Q: The target is thiopurine S-methyltransferase from Flavobacteriaceae: MFDKEFWEKKYANSEAQWNAGSITTPIQQYIDQLTKKDLAILVPGIGHGHELMYLYENDFTNISGLDFTIVGALEAYGLMNNFPYGDVILEDFFEHEGQYDLIIEQTFFCSLPINKRSDYVEKMHDLLKPGGKLVGVLFDCYFNQETPPFGGNKEEYLELFKEKFNIQVLETAHNSIKPRAGRELFFIINKQHD

The starting binder is a nanobody, numbered sequentially along its chain: QWQLVESGGGLVQAGGSLRLSCTASGFTDPILITGWYRQTAGNEREWVAFITIDGEINYADSVKGRFTISRDNAKNTVYLQMNSLKPEDTAVYYCATRVLLPDGRVSRDLYWGQGTPVTVSS

Predicted structure:
Amino acid sequence: MFDKEFWEKKYANSEAQWNAGSITTPIQQYIDQLTKKDLAILVPGIGHGHELMYLYENDFTNISGLDFTIVGALEAYGLMNNFPYGDVILEDFFEHEGQYDLIIEQTFFCSLPINKRSDYVEKMHDLLKPGGKLVGVLFDCYFNQETPPFGGNKEEYLELFKEKFNIQVLETAHNSIKPRAGRELFFIINKQHD
Amino acid sequence: QWQLVESGGGLVQAGGSLRLSCTASGFTDPILITGWYRQTAGNEREWVAFITIDGEINYADSVKGRFTISRDNAKNTVYLQMNSLKPEDTAVYYCATRVLLPDGRVSRDLYWGQGTPVTVSS
């Protein structure tokens, strides 16, 4: 089980090598198209906080970051500085409660044990308002290793999400940053309206 | 009422050492992180070092290898051992904390001490 202690050790030792070190181009371009700045937005597994910082810099006012590691949250939000980028929540994702218009996914899904993927889908559905969207990137490759990150392919992700979500986009990301080019799928899925 | 009290500042020659203390009392929420910050006249406060409730430690590049942060939980006190001091280390040193609120949120504002001045003469 990849628990809190495992991830704190990874961040403390700078071993989160699959972290891109910046917001990815597909996520950035998606955020750039948004005009409503008061959307309730969740970013789970915030790591180094690039998504939260980008949202804040682009005048989004209702941002929540979720992480269960203190170091990850503090570095990501600038909490060592006197200027937090939004609300920071120290909680296990699967215990979190809330209702969001938009959830941004980068590098959190791949950090979960594979046997937790169905639970992830159910929790994301619970956390979205009707008509809400889950937007992000997923790896379109396999890492063949016993520790995160874990990958997958398009067919697996379609099967995983199709029961609970309307899949609007699931395609090779054409605007990925160089280390991830051709290895990511960009996706947009939504919870049905009431 | 909560308090953070810094002590241990003073005048020291370059190459010397000082040990700063930050003692916390009266906090009703758990302290997640205690950090040391410093401020020179006319500038913003800059981060120096932190220690988390879990014992994770980090330093600003300008002080790595010279400063050591530590904690004595029995005394609710965080220390900053400052060795090989340089004139550019001259500043008012502040400790500050963030707490975990009952709803799982990290406190938005830092809780600041009053500061302790350090002067490093050349």

A: Every structure and outcome here is a computed prediction, untested by experiment.

Q: What does Val106Trp do in the binder's CDR3?

A: It is predicted to bind far more weakly. Val106 makes a backbone hydrogen bond with target Val88 and rests against target Val88 and Leu90. Tryptophan leaves the binder without a reliable placement, perhaps because its large ring cannot fit where the backbones meet. The starting design remains the parent.

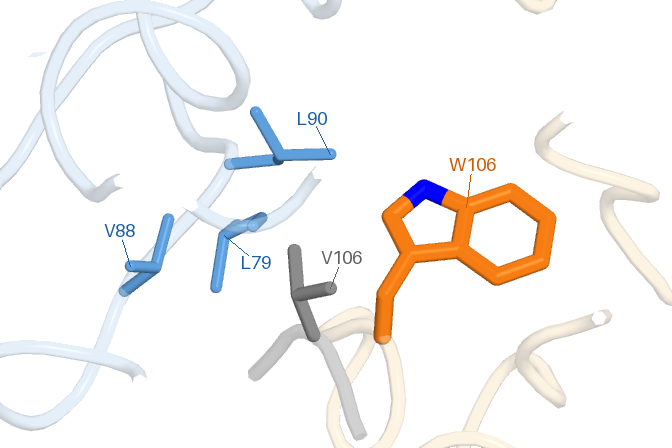
Val106Trp is laid onto the parent's pose, with the old side chain gray, the new one orange, and target Leu79, Val88 and Leu90 blue. Each close-up shows one of several predicted models, with close polar atoms joined by dashes; only those that persist from model to model count as bonds in the text.

Q: What about Asp54Phe/Leu110His, in CDR2 and CDR3?

A: This candidate is also expected to bind much more weakly, and is dropped. Binder Asp54 sits near the like-charged target Glu8, while binder Leu110 touches target Asn82. Removing a repulsion sounds useful, but no dependable complex emerges to show which mutation does the damage.

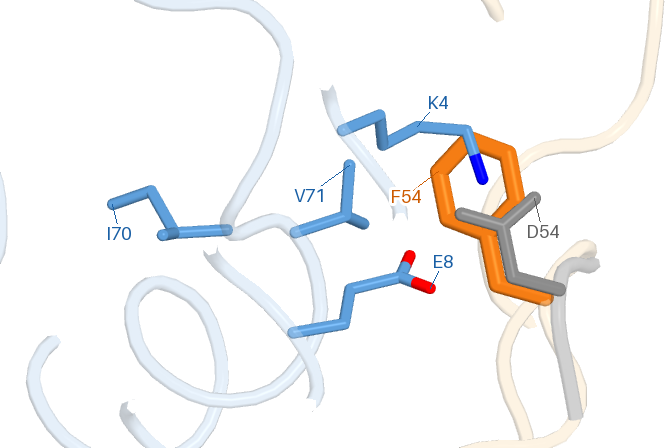
Asp54Phe is shown with target Lys4, Glu8, Ile70 and Val71.

Q: And Gly104Arg, in CDR3?

A: The prediction is that it binds more tightly, so it becomes the parent. Arginine keeps glycine's backbone hydrogen bond with target Leu90 and adds a bond to that residue's backbone. Its side chain may help fasten the loop to the target strand.

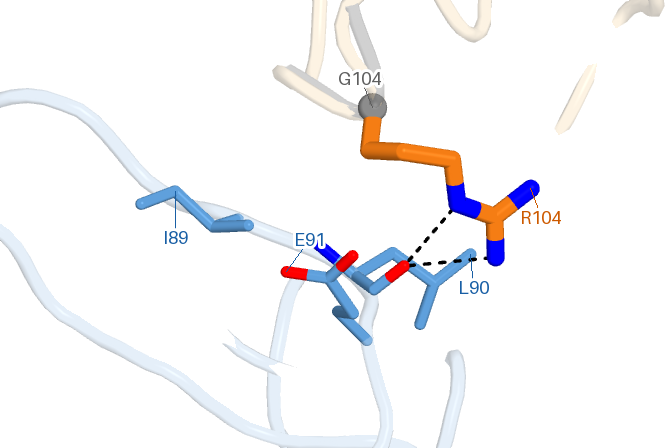
Gly104Arg appears beside target Ile89, Leu90 and Glu91.

Q: How does Val106Ile/Arg108Gln, in the same loop, compare?

A: Predicted binding is about the same, and the parent stays. Ile106 keeps the backbone bond with target Val88 and trades contact with target Tyr77 for Leu90. At binder position 108, a salt bridge to target Asp87 gives way to a hydrogen bond with the backbone of target Gly86. These exchanges may roughly balance.

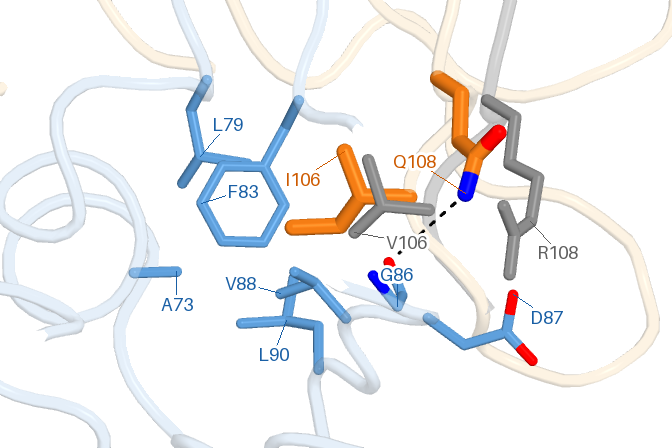
Val106Ile/Arg108Gln is shown with target Gly86, Asp87, Val88 and Leu90.

Q: What happens with Ile33Phe/Leu100Arg/Val106Arg/Leu110Arg, across CDR1 and CDR3?

A: It is modelled as binding far more weakly, and is set aside. In the parent, these residues touch target Leu74, Leu90, Val88 and Asn82, respectively. Adding bulk and charge to a largely nonpolar surface probably spoils the fit, but the candidate has no trustworthy pose to inspect.

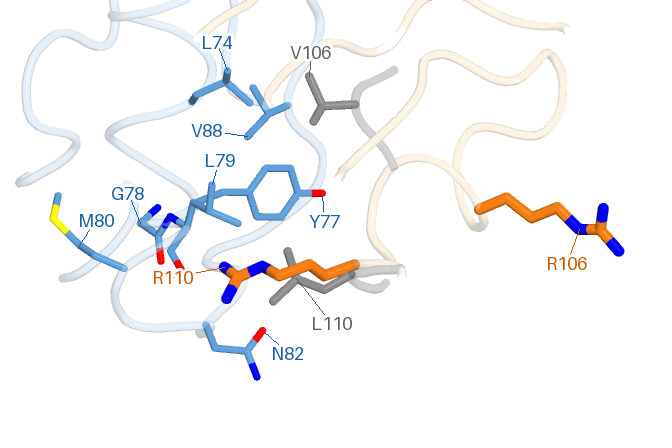
Val106Arg/Leu110Arg is laid onto the parent's pose near target Tyr77, Leu79, Asn82 and Val88.

Q: What of Thr52Trp/Arg104Trp, in CDR2 and CDR3?

A: Predicted binding is again much weaker, so the parent stands. Binder Thr52 lies against target Ile70, and binder Arg104 bonds to the backbone of target Leu90. The tryptophans may crowd these sites, though the complex is too uncertain to tell.

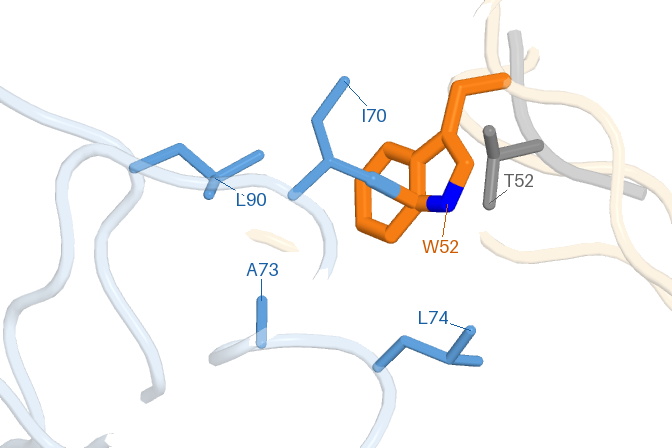
Thr52Trp is drawn among target Ile70, Ala73, Leu74 and Leu90.

Q: How does Leu100Asp/Arg108Tyr fare in CDR3?

A: It is predicted to bind far more weakly and is not kept. The mutations replace a leucine that meets target Leu90 and an arginine that pairs with target Asp87. Placing a charge against leucine and giving up a salt bridge could both be costly, but no reliable structure separates them.

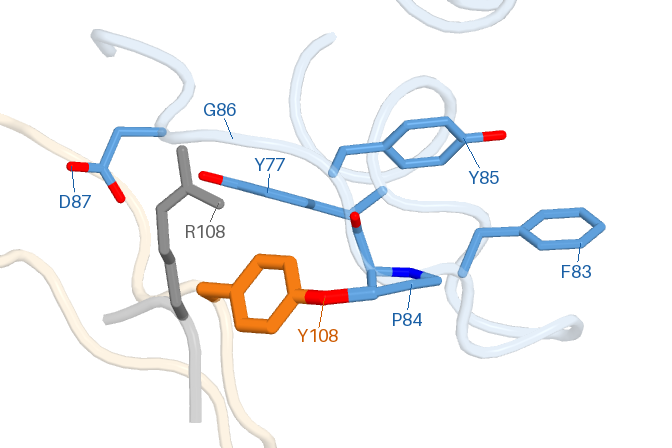
Arg108Tyr is shown with target Tyr85, Gly86 and Asp87.

Q: And Ile33Phe/Val106Arg/Arg108Gln/Leu110Arg?

A: This too is computed to bind much more weakly, leaving the parent in place. Binder Leu100 is intact this time, yet the binder still finds no convincing position. Disturbed nonpolar contacts with target Leu74, Tyr77 and Val88 are a plausible cause, though no single mutation can be blamed.

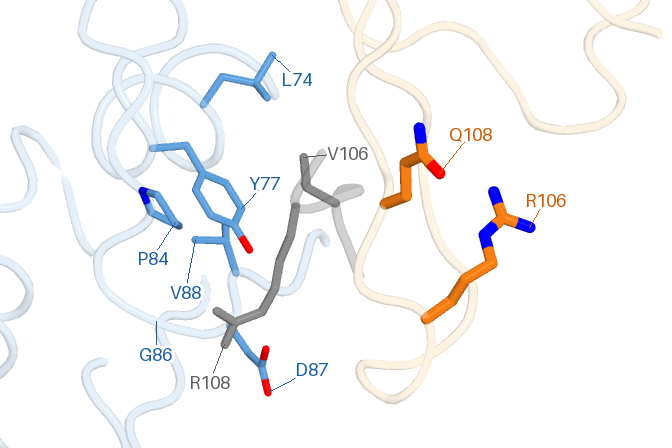
Val106Arg/Arg108Gln is laid onto the parent's pose beside target Tyr77, Asp87 and Val88.

Q: What does Arg104Tyr do alone?

A: It is predicted to bind more weakly, so arginine stays. Tyrosine preserves the backbone pairing with target Leu90 and leans against target Glu91, but loses the additional hydrogen bond. Glycine lacks that bond too, which supports the idea that it underlies arginine's advantage.

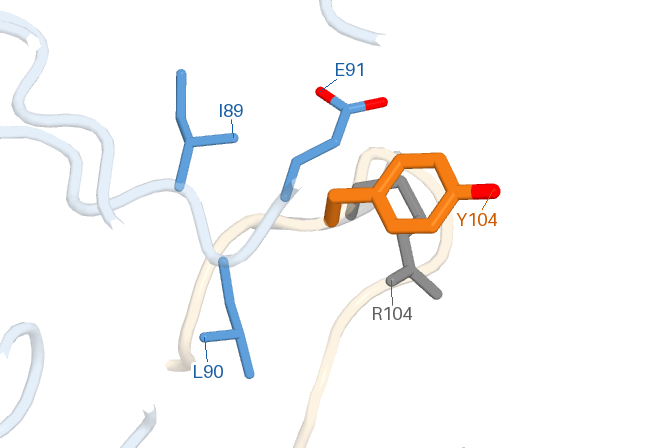
Arg104Tyr appears with target Ile89, Leu90 and Glu91.

Q: What about Ile53Ser/Leu110Gln, in CDR2 and CDR3?

A: This candidate is expected to bind more tightly and becomes the parent. Binder Ile53 only grazes target Ile70, and serine makes no lasting contact. Gln110 exchanges leucine's contact with target Asn82 for a hydrogen bond to the backbone of target Leu79.

The binder also shifts. Its Arg98 and Val106 reach target Tyr85 and its Arg105 bonds to target Ser64, while its Tyr37 loses a bond to the backbone of target Met80. The gain could come from either mutation or from the repositioning.

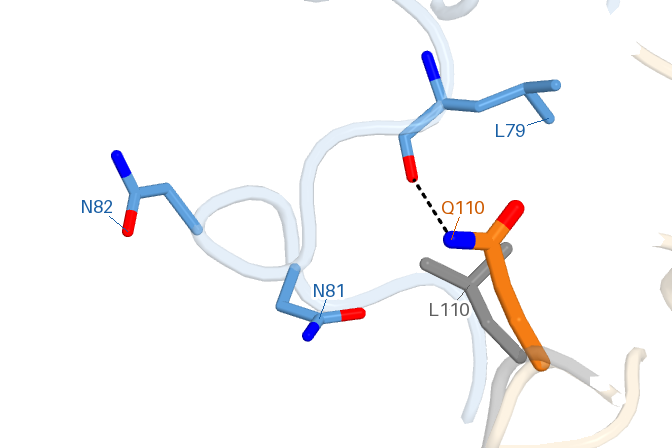
Leu110Gln is shown with target Leu79, Asn81 and Asn82.

Q: How does Arg105Ile/Gln110Ile, in CDR3, turn out?

A: Modelled binding is essentially unchanged, and the parent is retained. The hydrogen bonds to target Ser64 and Leu79 disappear, while Ile105 touches target Asp87 and Ile110 meets target Met80 and Asn81. New packing, including some rearrangement elsewhere, may offset the lost bonds.

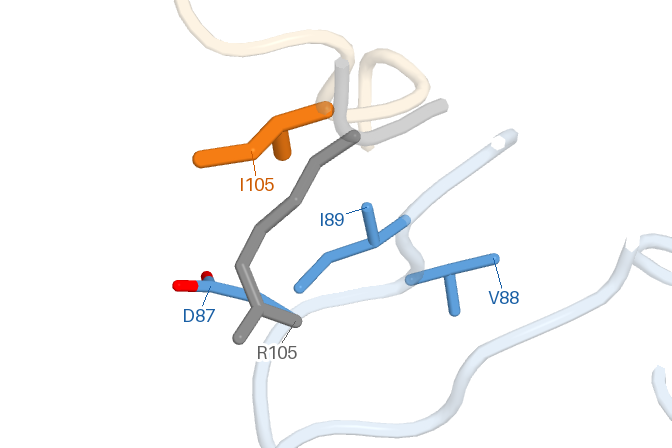
Arg105Ile is shown near target Asp87, Val88 and Ile89, with the parent laid onto the new pose.

Q: And Ile33Ala, in CDR1?

A: It is predicted to bind about as tightly as the parent, which stays. Alanine still touches target Leu74 but no longer reaches Leu79. The binder shifts, bringing its Trp47 against target Met80 and its Phe50 against target Val71, which may compensate for the smaller side chain.

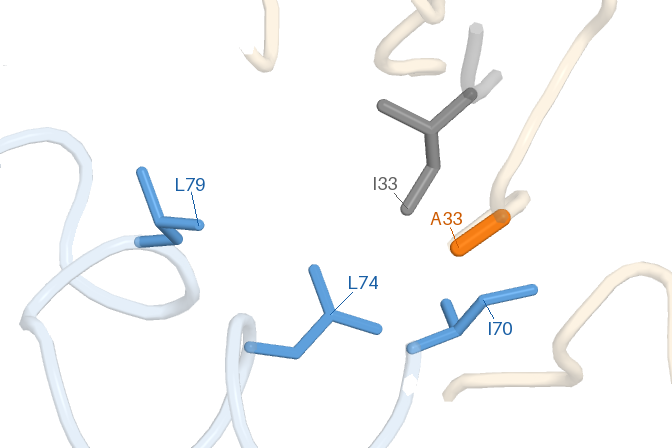
Ile33Ala is drawn with target Ile70, Leu74 and Leu79.

Q: What comes of Ile33Val/Phe50Trp/Arg98Phe/Gln110Leu, spanning all three CDRs?

A: It is predicted to bind more tightly, and all four mutations carry forward. Val33 keeps the contacts with target Leu74 and Leu79, while Trp50 covers both and extends to target Glu75. Phe98 and Leu110 give up hydrogen bonds to settle against target Leu79, with Phe98 also touching target Tyr85 and Leu110 touching target Met80. Binder Asn58 gains a hydrogen bond to target Glu75.

Together the mutations seem to build a better hydrophobic enclosure around target Leu79, although their individual shares are unknown.

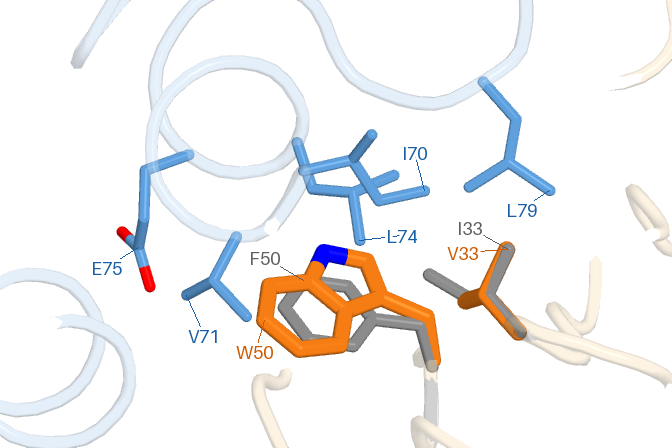
Ile33Val/Phe50Trp is shown with target Leu74, Glu75 and Leu79, with the earlier parent laid onto the new pose.

Q: What does Val33Ile/Trp50Phe/Phe98Arg/Arg104Leu do?

A: The candidate is expected to bind far more weakly and is discarded. Three mutations restore earlier residues, and in the shifted pose binder positions 33 and 98 lose touch with target Leu79. The bond from binder Asn58 to target Glu75 also goes. Leu104, like tyrosine, keeps the backbone pairing with target Leu90 without arginine's extra bond. Losses in both regions probably contribute.

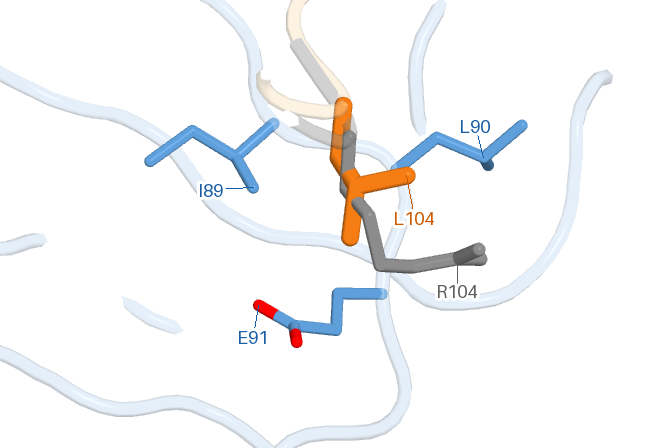
Arg104Leu appears beside target Ile89, Leu90 and Glu91.

Q: What about Trp50Met by itself, in CDR2?

A: With methionine, the binder is predicted to bind more weakly, so Trp50 stays. Methionine reaches target Leu74 but not Glu75 or Leu79. Binder Asn58 also loses its bond to target Glu75, and binder Glu56 parts from target Val71. Tryptophan's broad, rigid ring seems to span this patch better than a slim, flexible chain.

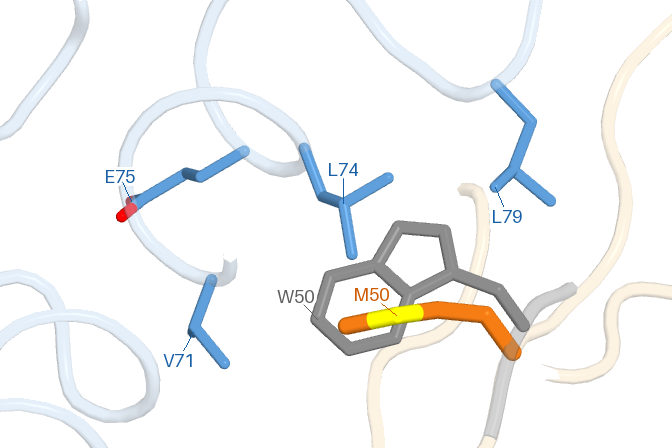
Trp50Met is shown with target Val71, Leu74, Glu75 and Leu79.

Q: And Val33Tyr/Gly35Val/Trp50Met/Arg105Leu, across the three CDRs?

A: It is computed to bind much more weakly, and the parent holds. As the pose shifts, Tyr33 leaves target Leu74 and Leu79 for Ile70 and a hydrogen bond to Thr69. Val35 only brushes target Leu74, and Met50 again covers less than tryptophan. Leu105 touches target Asp87 in place of Ser64 and Ile89. Trp50Met is unfavorable alone, and the other mutations probably add to the loss.

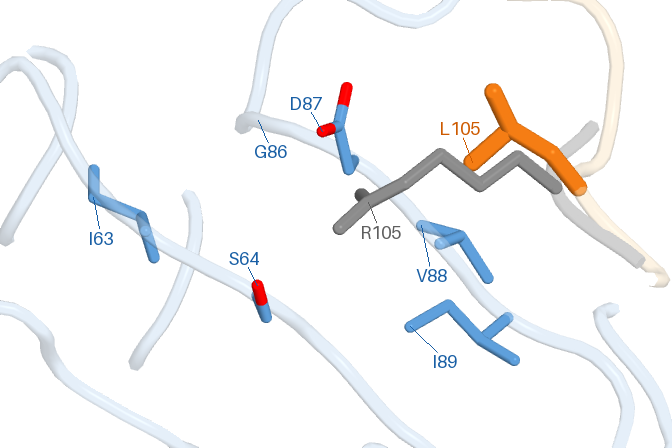
Arg105Leu is drawn with target Ser64, Asp87 and Ile89.

Q: Which design comes out best overall?

A: The best carries Ile33Val/Phe50Trp/Ile53Ser/Arg98Phe/Gly104Arg, with position 110 back at its original leucine. It is predicted to bind far more tightly than the starting design, and its interface is modelled with confidence.

Its sequence is: QWQLVESGGGLVQAGGSLRLSCTASGFTDPILVTGWYRQTAGNEREWVAWITSDGEINYADSVKGRFTISRDNAKNTVYLQMNSLKPEDTAVYYCATFVLLPDRRVSRDLYWGQGTPVTVSS

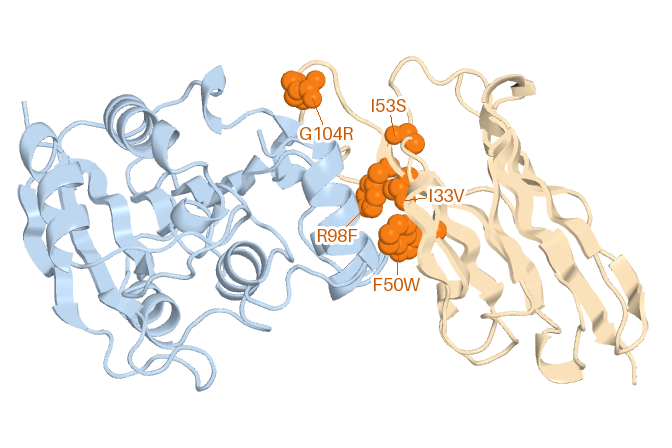
The whole final complex shows the target in pale blue and the binder in pale orange, with side chains that differ from the start as orange spheres.

Q: What does this target want from a binder?

A: The predictions favor a hydrophobic surface around target Leu74, Leu79, Met80 and Tyr85. On the binder, that means a modest aliphatic residue at 33, tryptophan at 50, and phenylalanine at 98 alongside leucine at 110. Binder Tyr37 and Asn58 add hydrogen bonds to the backbone of target Leu79 and to target Glu75, respectively.

They also favor CDR3 pairing its backbone with target Val88 and Leu90. Here the binder does best with arginine at 104, a compact branched residue such as valine or isoleucine at 106, and probably leucine at 100. Its positions 105 and 108 appear to tolerate some change.

The predictions argue against tryptophan at binder position 106, methionine at 50 and replacing Arg104. Aromatic residues at 33 or 52 and charges at 100, 106 or 110 also look risky, though that evidence comes only from combined mutations.